Q: The target is a bacterial thioredoxin-dependent peroxiredoxin, with this sequence: MKLPRSAPLFVLLADDGSHVALQELRGQWVVLFFYPRDFSPVCTQQLCHYRDRWEELALPGVVMYGISPDSAERHREFRQQHRLPFPLLADPALEVFRLYQMLSLGKLPTRGVVIIDPEGNIQRWWRSLTGVRYPSAKAIREWLEQLQA

The starting nanobody, numbered sequentially along its chain, is: QVQLVESGGGLVQAGGSLRLSCAASGRTLSNLLIGWFRQAQGKEREFVATIAWSSGSTYYTNSVKGRFTISRDDATNTVYLQMNSLKPEDTAIYYCAAGEAMIITGSSSANPGAYWGQGTQVTVSS

Modelled complex:
């Protein structure tokens, strides 16, 4: 993906039944965590790692969202069971996955991270080559510091 | 499954107004966004406006902000698009759409859970 570029705008249903519109997040840094499936071992490990290191990620002017194809109802269960400190967004039709180039083998949701600046431009795009690796909380923090410098 | 029936299209002079209706049936609407896309001749279908059914939150494409208002009536499961200060560039077929997500930029979404109406023609003469 060639960067920087304008982030595709979307509205997605969140785990709490509210909707999140990317257009309304202008003025903040937005971190999107794409992952394939609630409750899988790797996805649980990834998101719990971010929960456990939340003090490193919870920066002023930065908002974070997980995105997977699971329903908002399943997201609510997953978030509550693992006490995740960030909302989870439902993309059951894989449309946001497609727009952000987070599909592998043409149609399978994969693992990735996107960082969008306060003007709505994608400044960082990362996708797992193996589908099982994910960036550490420290790596994400360093990316944000580099982009804000 | 959601069934969407549009009405209210027609011919209007520039500066005039029209109100489109979209009656939805077939399931509960609580998790849905219902809204409007339009397609001008020779162009791709583009997002116009949507309303989140449960919260009433509204979202608009920039070119219609301040001129169009989307609303809902819970009693009749109907979404309305009030179009004021119409311009010739608003001429298009207007489609009602429902889904759990709306893609506001890029090509229109064909989500597996999304449903589309048949469309209603709006023509704005100069």
């Amino acid at each position: 993906m060639k960067l920087p570029r304008s982030a595709p705008l979307f509205v997605l249903l969140a785990d709490d039944g509210s909707h999140v519109a990317l257009q309304e997040l202008r003025g903040q840094w937005v971190v999107l965590f794409f992952y394939p499936r609630d409750f899988s071992p790797v996805c649980t490990q990834q998101l719990c790692h971010y929960r456990d290191r939340w003090e490193e990620l919870a920066l002023p002017g930065v908002v974070m969202y997980g995105i997977s194809p699971d329903s908002a109802e399943r997201h609510r269960e997953f978030r509550q069971q693992h006490r995740l400190p960030f909302p989870l967004l439902a993309d059951p039709a894989l449309e946001v996955f497609r727009l952000y180039q987070m599909l592998s083998l043409g149609k399978l949701p994969t693992r990735g991270v996107v960082i969008i600046d306060p003007e709505g431009n994608i400044q960082r795009w990362w996708r797992s080559l193996t589908g099982v690796r994910y960036p550490s909380a420290k790596a994400i923090r360093e990316w944000l510091e580099q982009l804000q410098a | 499954q959601v069934q969407l029936v549009e009405s209210g299209g027609g011919l209007v002079q520039a500066g005039g107004s029209l109100r489109l209706s979209c009656a939805a049936s077939g399931r509960t609407l609580s998790n849905l966004l219902i809204g409007w896309f339009r397609q001008a001749q020779g162009k791709e279908r583009e997002f116009v406006a949507t309303i989140a059914w449960s919260s009433g939150s509204t979202y608009y494409t920039n070119s219609v902000k301040g001129r169009f208002t989307i609303s809902r009536d819970d009693a009749t499961n109907t979404v309305y698009l009030q179009m004021n200060s119409l311009k010739p560039e608003d001429t298009a077929i207007y489609y009602c759409a429902a889904g759990e997500a709306m893609i506001i930029t890029g090509s229109s979404s064909a989500n597996p859970g999304a449903y589309w109406g048949q469309g209603t023609q709006v023509t704005v003469s100069s």

A: All structures and effects on binding here are computed by a model rather than measured.

Q: What does L33F/S109E do to the starting nanobody?

A: It is expected to make little difference, so the start remains the template, the best design so far. In CDR1, L33 rests against the target's V11 and H19, and the larger phenylalanine also reaches L12 and L13. In CDR3, E109 only grazes target R98, where serine had no lasting contact. Binder E100 picks up target P92, while binder N31 loses target L13.

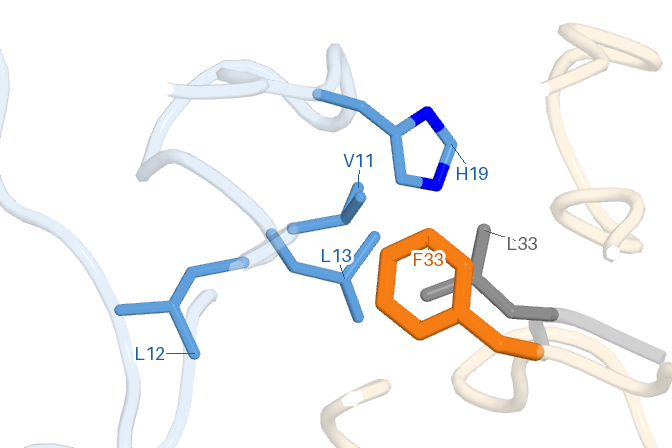
L33F beside target V11, L12, L13 and H19, with the old side chain gray, the new one orange and target residues blue. Dashes in these pictures mark polar contacts in a single prediction; some don't hold up in repeat predictions, and the text doesn't count them.

Q: How about A101G, in CDR3?

A: This is expected to help greatly, and it becomes the template. Alanine and glycine both just brush the target's V11 and L12. The gain appears next door, where binder E100 now lies against target L13 and forms a backbone hydrogen bond with it, although binder A52 eases off target H19. Glycine's small size and flexibility probably let the loop settle along the target's strand.

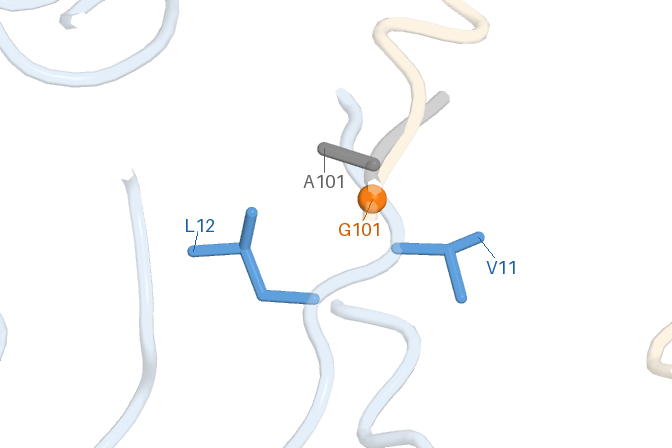
A101G near target V11 and L12.

Q: And A52V, in CDR2?

A: The expected effect is neutral, and the template stays. Valine's extra methyl groups turn a glancing contact with target H19 into a closer fit, and binder Y59 gains a hydrogen bond to target E24. These additions bring no clear predicted benefit.

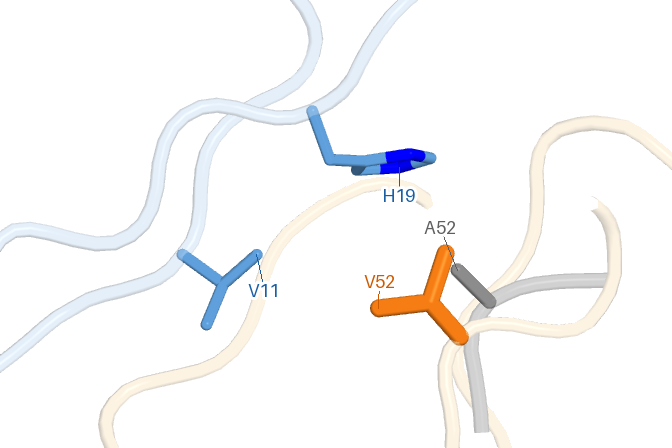
A52V with target V11 and H19.

Q: What happens with G101R?

A: Arginine is expected to hurt badly and is not kept. Glycine sits lightly against the target's V11 and L12, but the variant has no reliably predicted bound arrangement. Since glycine also outdoes alanine, the likely explanation is that the loop has little room for a side chain here.

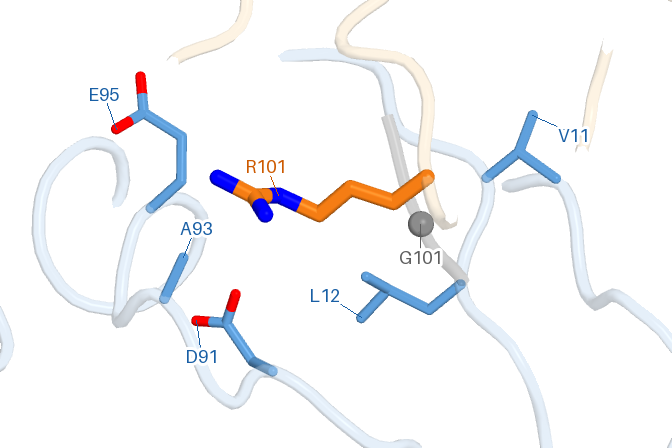
G101R among target V11, L12, D91, A93 and E95.

Q: What about L33I?

A: It is expected to hurt, so leucine stays. Isoleucine keeps the target's V11 and H19 and adds L12 and L13, but its neighbors shift. Binder Y59 trades target V11 for Q23, binder E100 loses its close fit against target L13, and binder A52 meets target H19. Isoleucine branches nearer the backbone than leucine or phenylalanine, which may disturb the surrounding fit.

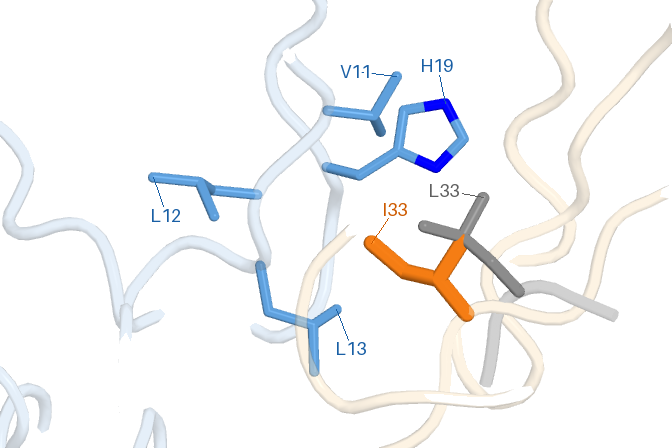
L33I alongside target V11, L12, L13 and H19.

Q: How does Y59H fare in CDR2?

A: The prediction is that it hurts, and the template is unchanged. Tyrosine lies across the target's V11, A21 and E24. Histidine keeps these, reaches target H19 and hydrogen-bonds to E24, so the contacts alone don't explain the loss. Its smaller, more polar ring may cover the nonpolar V11 and A21 less well.

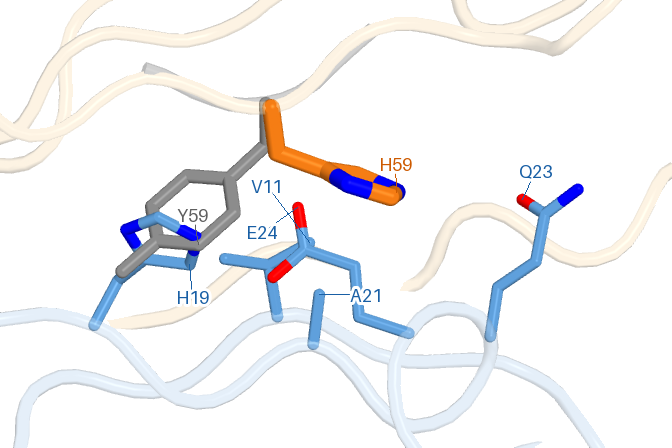
Y59H with target V11, H19, A21, Q23 and E24, the old binder laid onto the new pose.

Q: What comes of A52V/I104L?

A: Together they are expected to help, and both enter the template. V52 again fits against target H19, and binder Y59 bonds to target E24. In CDR3, L104 keeps isoleucine's backbone hydrogen bond with target L9 and its nonpolar contacts with L9 and V11, but gives up F10. Binder E100 loses its backbone bond with target L13. A52V alone is neutral, which points to leucine's shape or to the combination, though I104L has no step of its own.

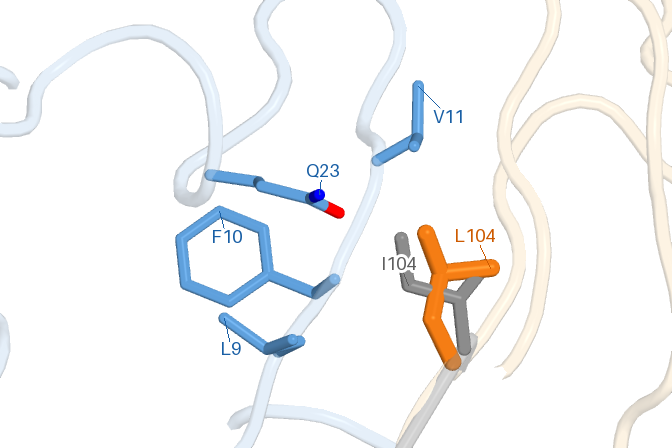
I104L with target L9, F10, V11 and Q23.

Q: What does L33I do on this template?

A: Here it is expected to hurt severely, and it is set aside. Both side chains touch the target's V11 and H19, so the contacts offer no explanation. A loss on both templates suggests that shape matters at this position, beyond simply being hydrophobic.

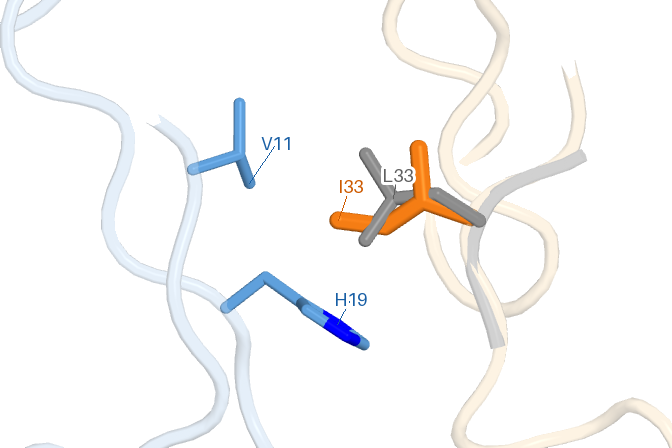
L33I against target V11 and H19.

Q: And L104F?

A: Phenylalanine is expected to hurt a great deal, so L104 remains. Leucine nestles against the target's L9 and V11 while its backbone bonds to L9. With the replacement, the model cannot place the nanobody with confidence. A rigid ring may be too bulky for a spot that accepts leucine or isoleucine.

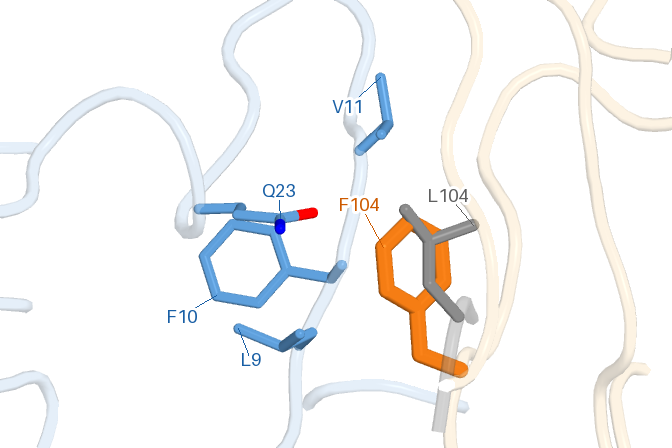
L104F near target L9, F10, V11 and Q23.

Q: What is the effect of L33P?

A: It too is expected to hurt heavily and is dropped. Leucine's contacts with target V11 and H19 give way to an uncertain binding geometry. Proline has less reach, restricts the backbone and lacks an amide hydrogen, any of which could unsettle the end of CDR1.

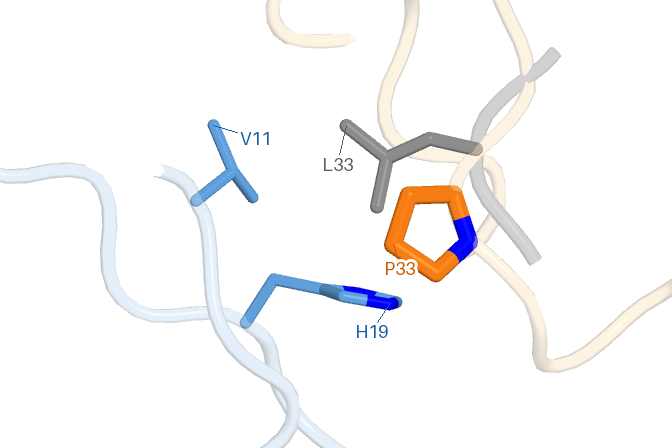
L33P beside target V11 and H19.

Q: How does Y59D/N111R turn out?

A: The pair is expected to hurt sharply, and neither is kept. In the template, Y59 covers the target's V11, A21 and E24 and bonds to E24, while N111 in CDR3 touches target E95. No dependable complex emerges for the variant. Aspartate removes the ring and could repel E24, but arginine's bulk may also interfere, and this step cannot separate them.

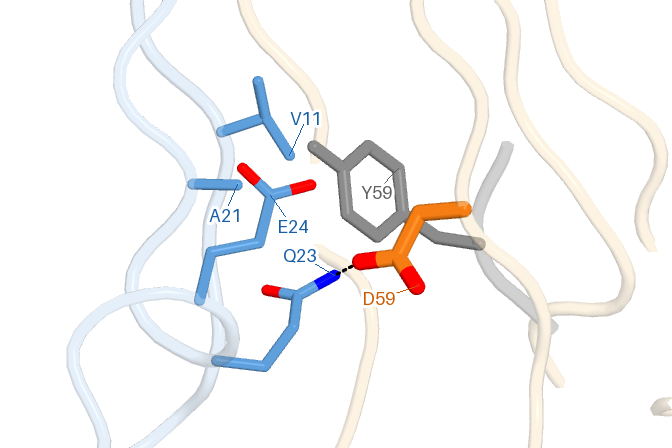
Y59D with target V11, A21, Q23 and E24.

Q: What about Y59P?

A: Proline is expected to hurt, leaving the template as it is. Tyrosine's contacts and hydrogen bond disappear, and proline only skims target Q23. Elsewhere in CDR2, V52 reaches target V11, while binder S54 meets target S18 and bonds to the backbone of H19. These gains apparently fall short of replacing the aromatic ring.

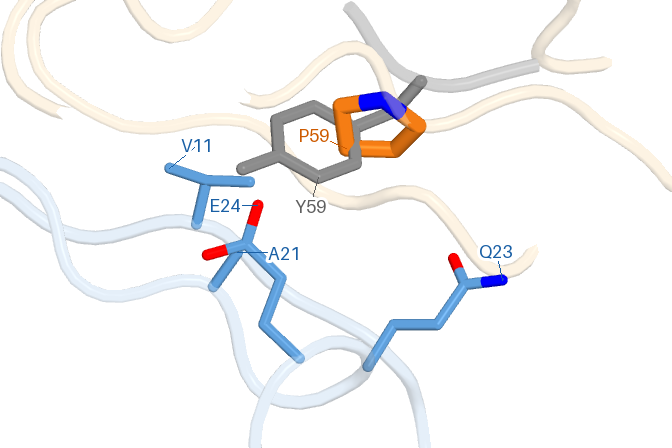
Y59P near target V11, A21, Q23 and E24.

Q: What does T105N do in CDR3?

A: This replacement is expected to hurt, so threonine stays. Both residues hydrogen-bond to the backbone of target L9, and asparagine also touches target P8. Nothing in those contacts accounts for the loss, though the compact, branched threonine may hold the loop in a better shape.

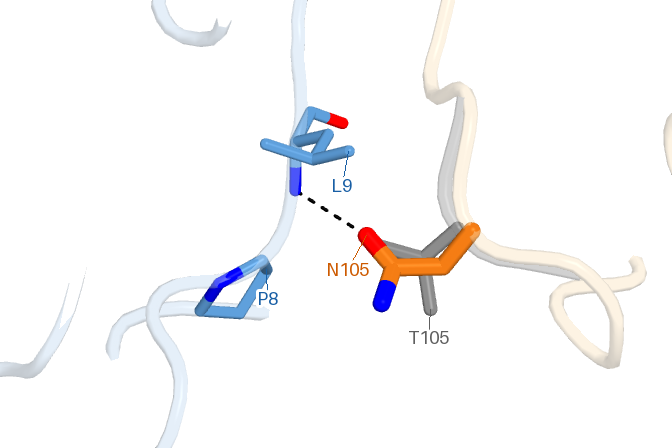
T105N with target P8 and L9.

Q: And Y59H/N111V?

A: These are expected to hurt substantially and are not adopted. H59 keeps the target's A21 and E24 but loses V11 and the hydrogen bond to E24. V111 has no stable contact where asparagine met target E95, while binder P112 gains target A93. Y59H is unfavorable alone on an earlier template, so valine's share of the loss is uncertain.

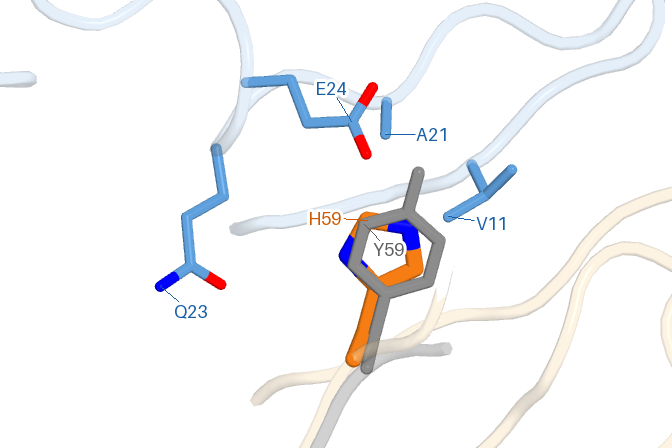
Y59H near target V11, A21, Q23 and E24.

Q: How does N31H fare in CDR1?

A: It is expected neither to help nor to hurt, and the template keeps asparagine. Each residue leans on target L13 and uses its backbone to hydrogen-bond with target H19. That bond needs no particular side chain, which may explain the tolerance.

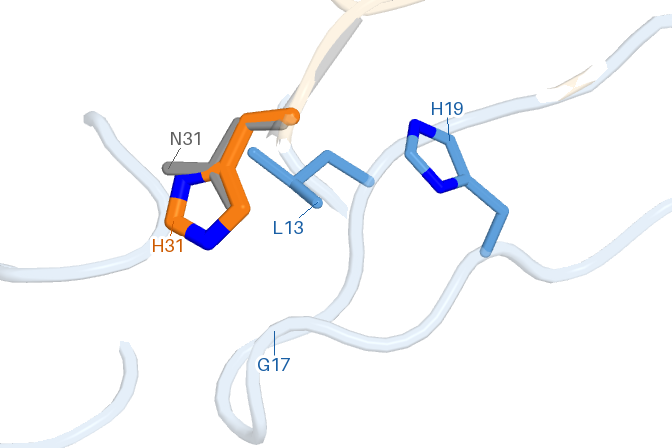
N31H with target L13, G17 and H19.

Q: What happens with M102I, in CDR3?

A: Isoleucine is expected to hurt considerably, so methionine stays. The backbone hydrogen bond with target V11 survives, and binder E100 regains its backbone bond with target L13. However, binder N31 loses target L13, and both N31 and E100 lose their bonds to target H19. Swapping a flexible chain for a branched one may shift how CDR3 and CDR1 sit together.

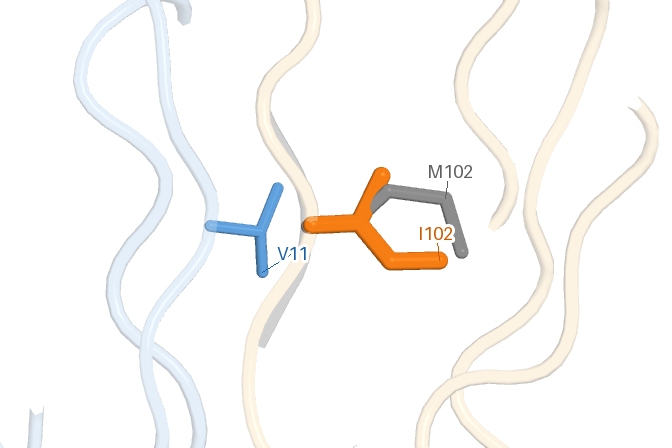
M102I beside target V11.

Q: What about L33I/I103F?

A: This combination is expected to hurt greatly and is not carried forward. I33 still touches the target's V11 and H19, and F103 in CDR3 lies against the target's helical E95 and L99, as isoleucine did. Binder N31 and E100 lose their hydrogen bonds to target H19. L33I alone already causes a large predicted loss, so phenylalanine's effect is unresolved.

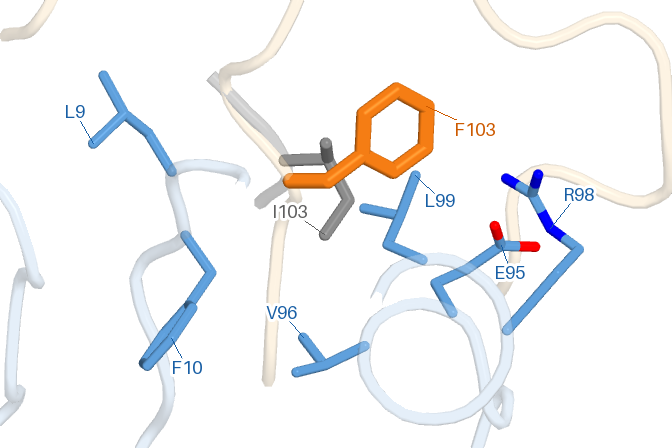
I103F with target L9, F10, E95, V96, R98 and L99.

Q: Which design is best overall?

A: The template carrying A52V/A101G/I104L is predicted to bind far better than the start, with a confidently modelled interface. Its sequence is: QVQLVESGGGLVQAGGSLRLSCAASGRTLSNLLIGWFRQAQGKEREFVATIVWSSGSTYYTNSVKGRFTISRDDATNTVYLQMNSLKPEDTAIYYCAAGEGMILTGSSSANPGAYWGQGTQVTVSS

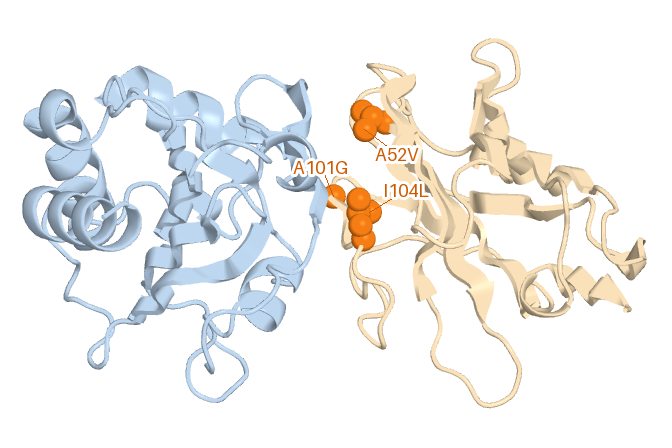
The final complex, with the target pale blue, the binder pale orange and side chains that differ from the start as orange spheres.

Q: What does this target want from a binder?

A: The predictions favor a CDR3 that runs along the target's L9 to L13 stretch, with backbone hydrogen bonds from binder M102 to target V11 and binder L104 to target L9. They prefer glycine at binder position 101, flexible methionine at 102, leucine at 104 (alongside V52) and threonine at 105. Binder I103 meets the target's helix at E95 and L99, and binder N111, P112 and G113 also engage E95, though their individual importance is untested.

Around target V11 and H19, the favored binder residues are leucine at 33, where phenylalanine may be tolerated, and a small nonpolar side chain at 52. Tyrosine at 59 spans target V11, A21 and E24. Binder N31 and E100 reach target L13 and bond to H19 through their backbones, and position 31 also accepts histidine.

The predictions argue against bulk at binder position 101, phenylalanine at 104, isoleucine at 33 or 102, proline at 33, asparagine at 105 and giving up tyrosine at 59. Extra contacts alone often bring no predicted gain, and side chains that let the loops sit closely against the target seem to matter more.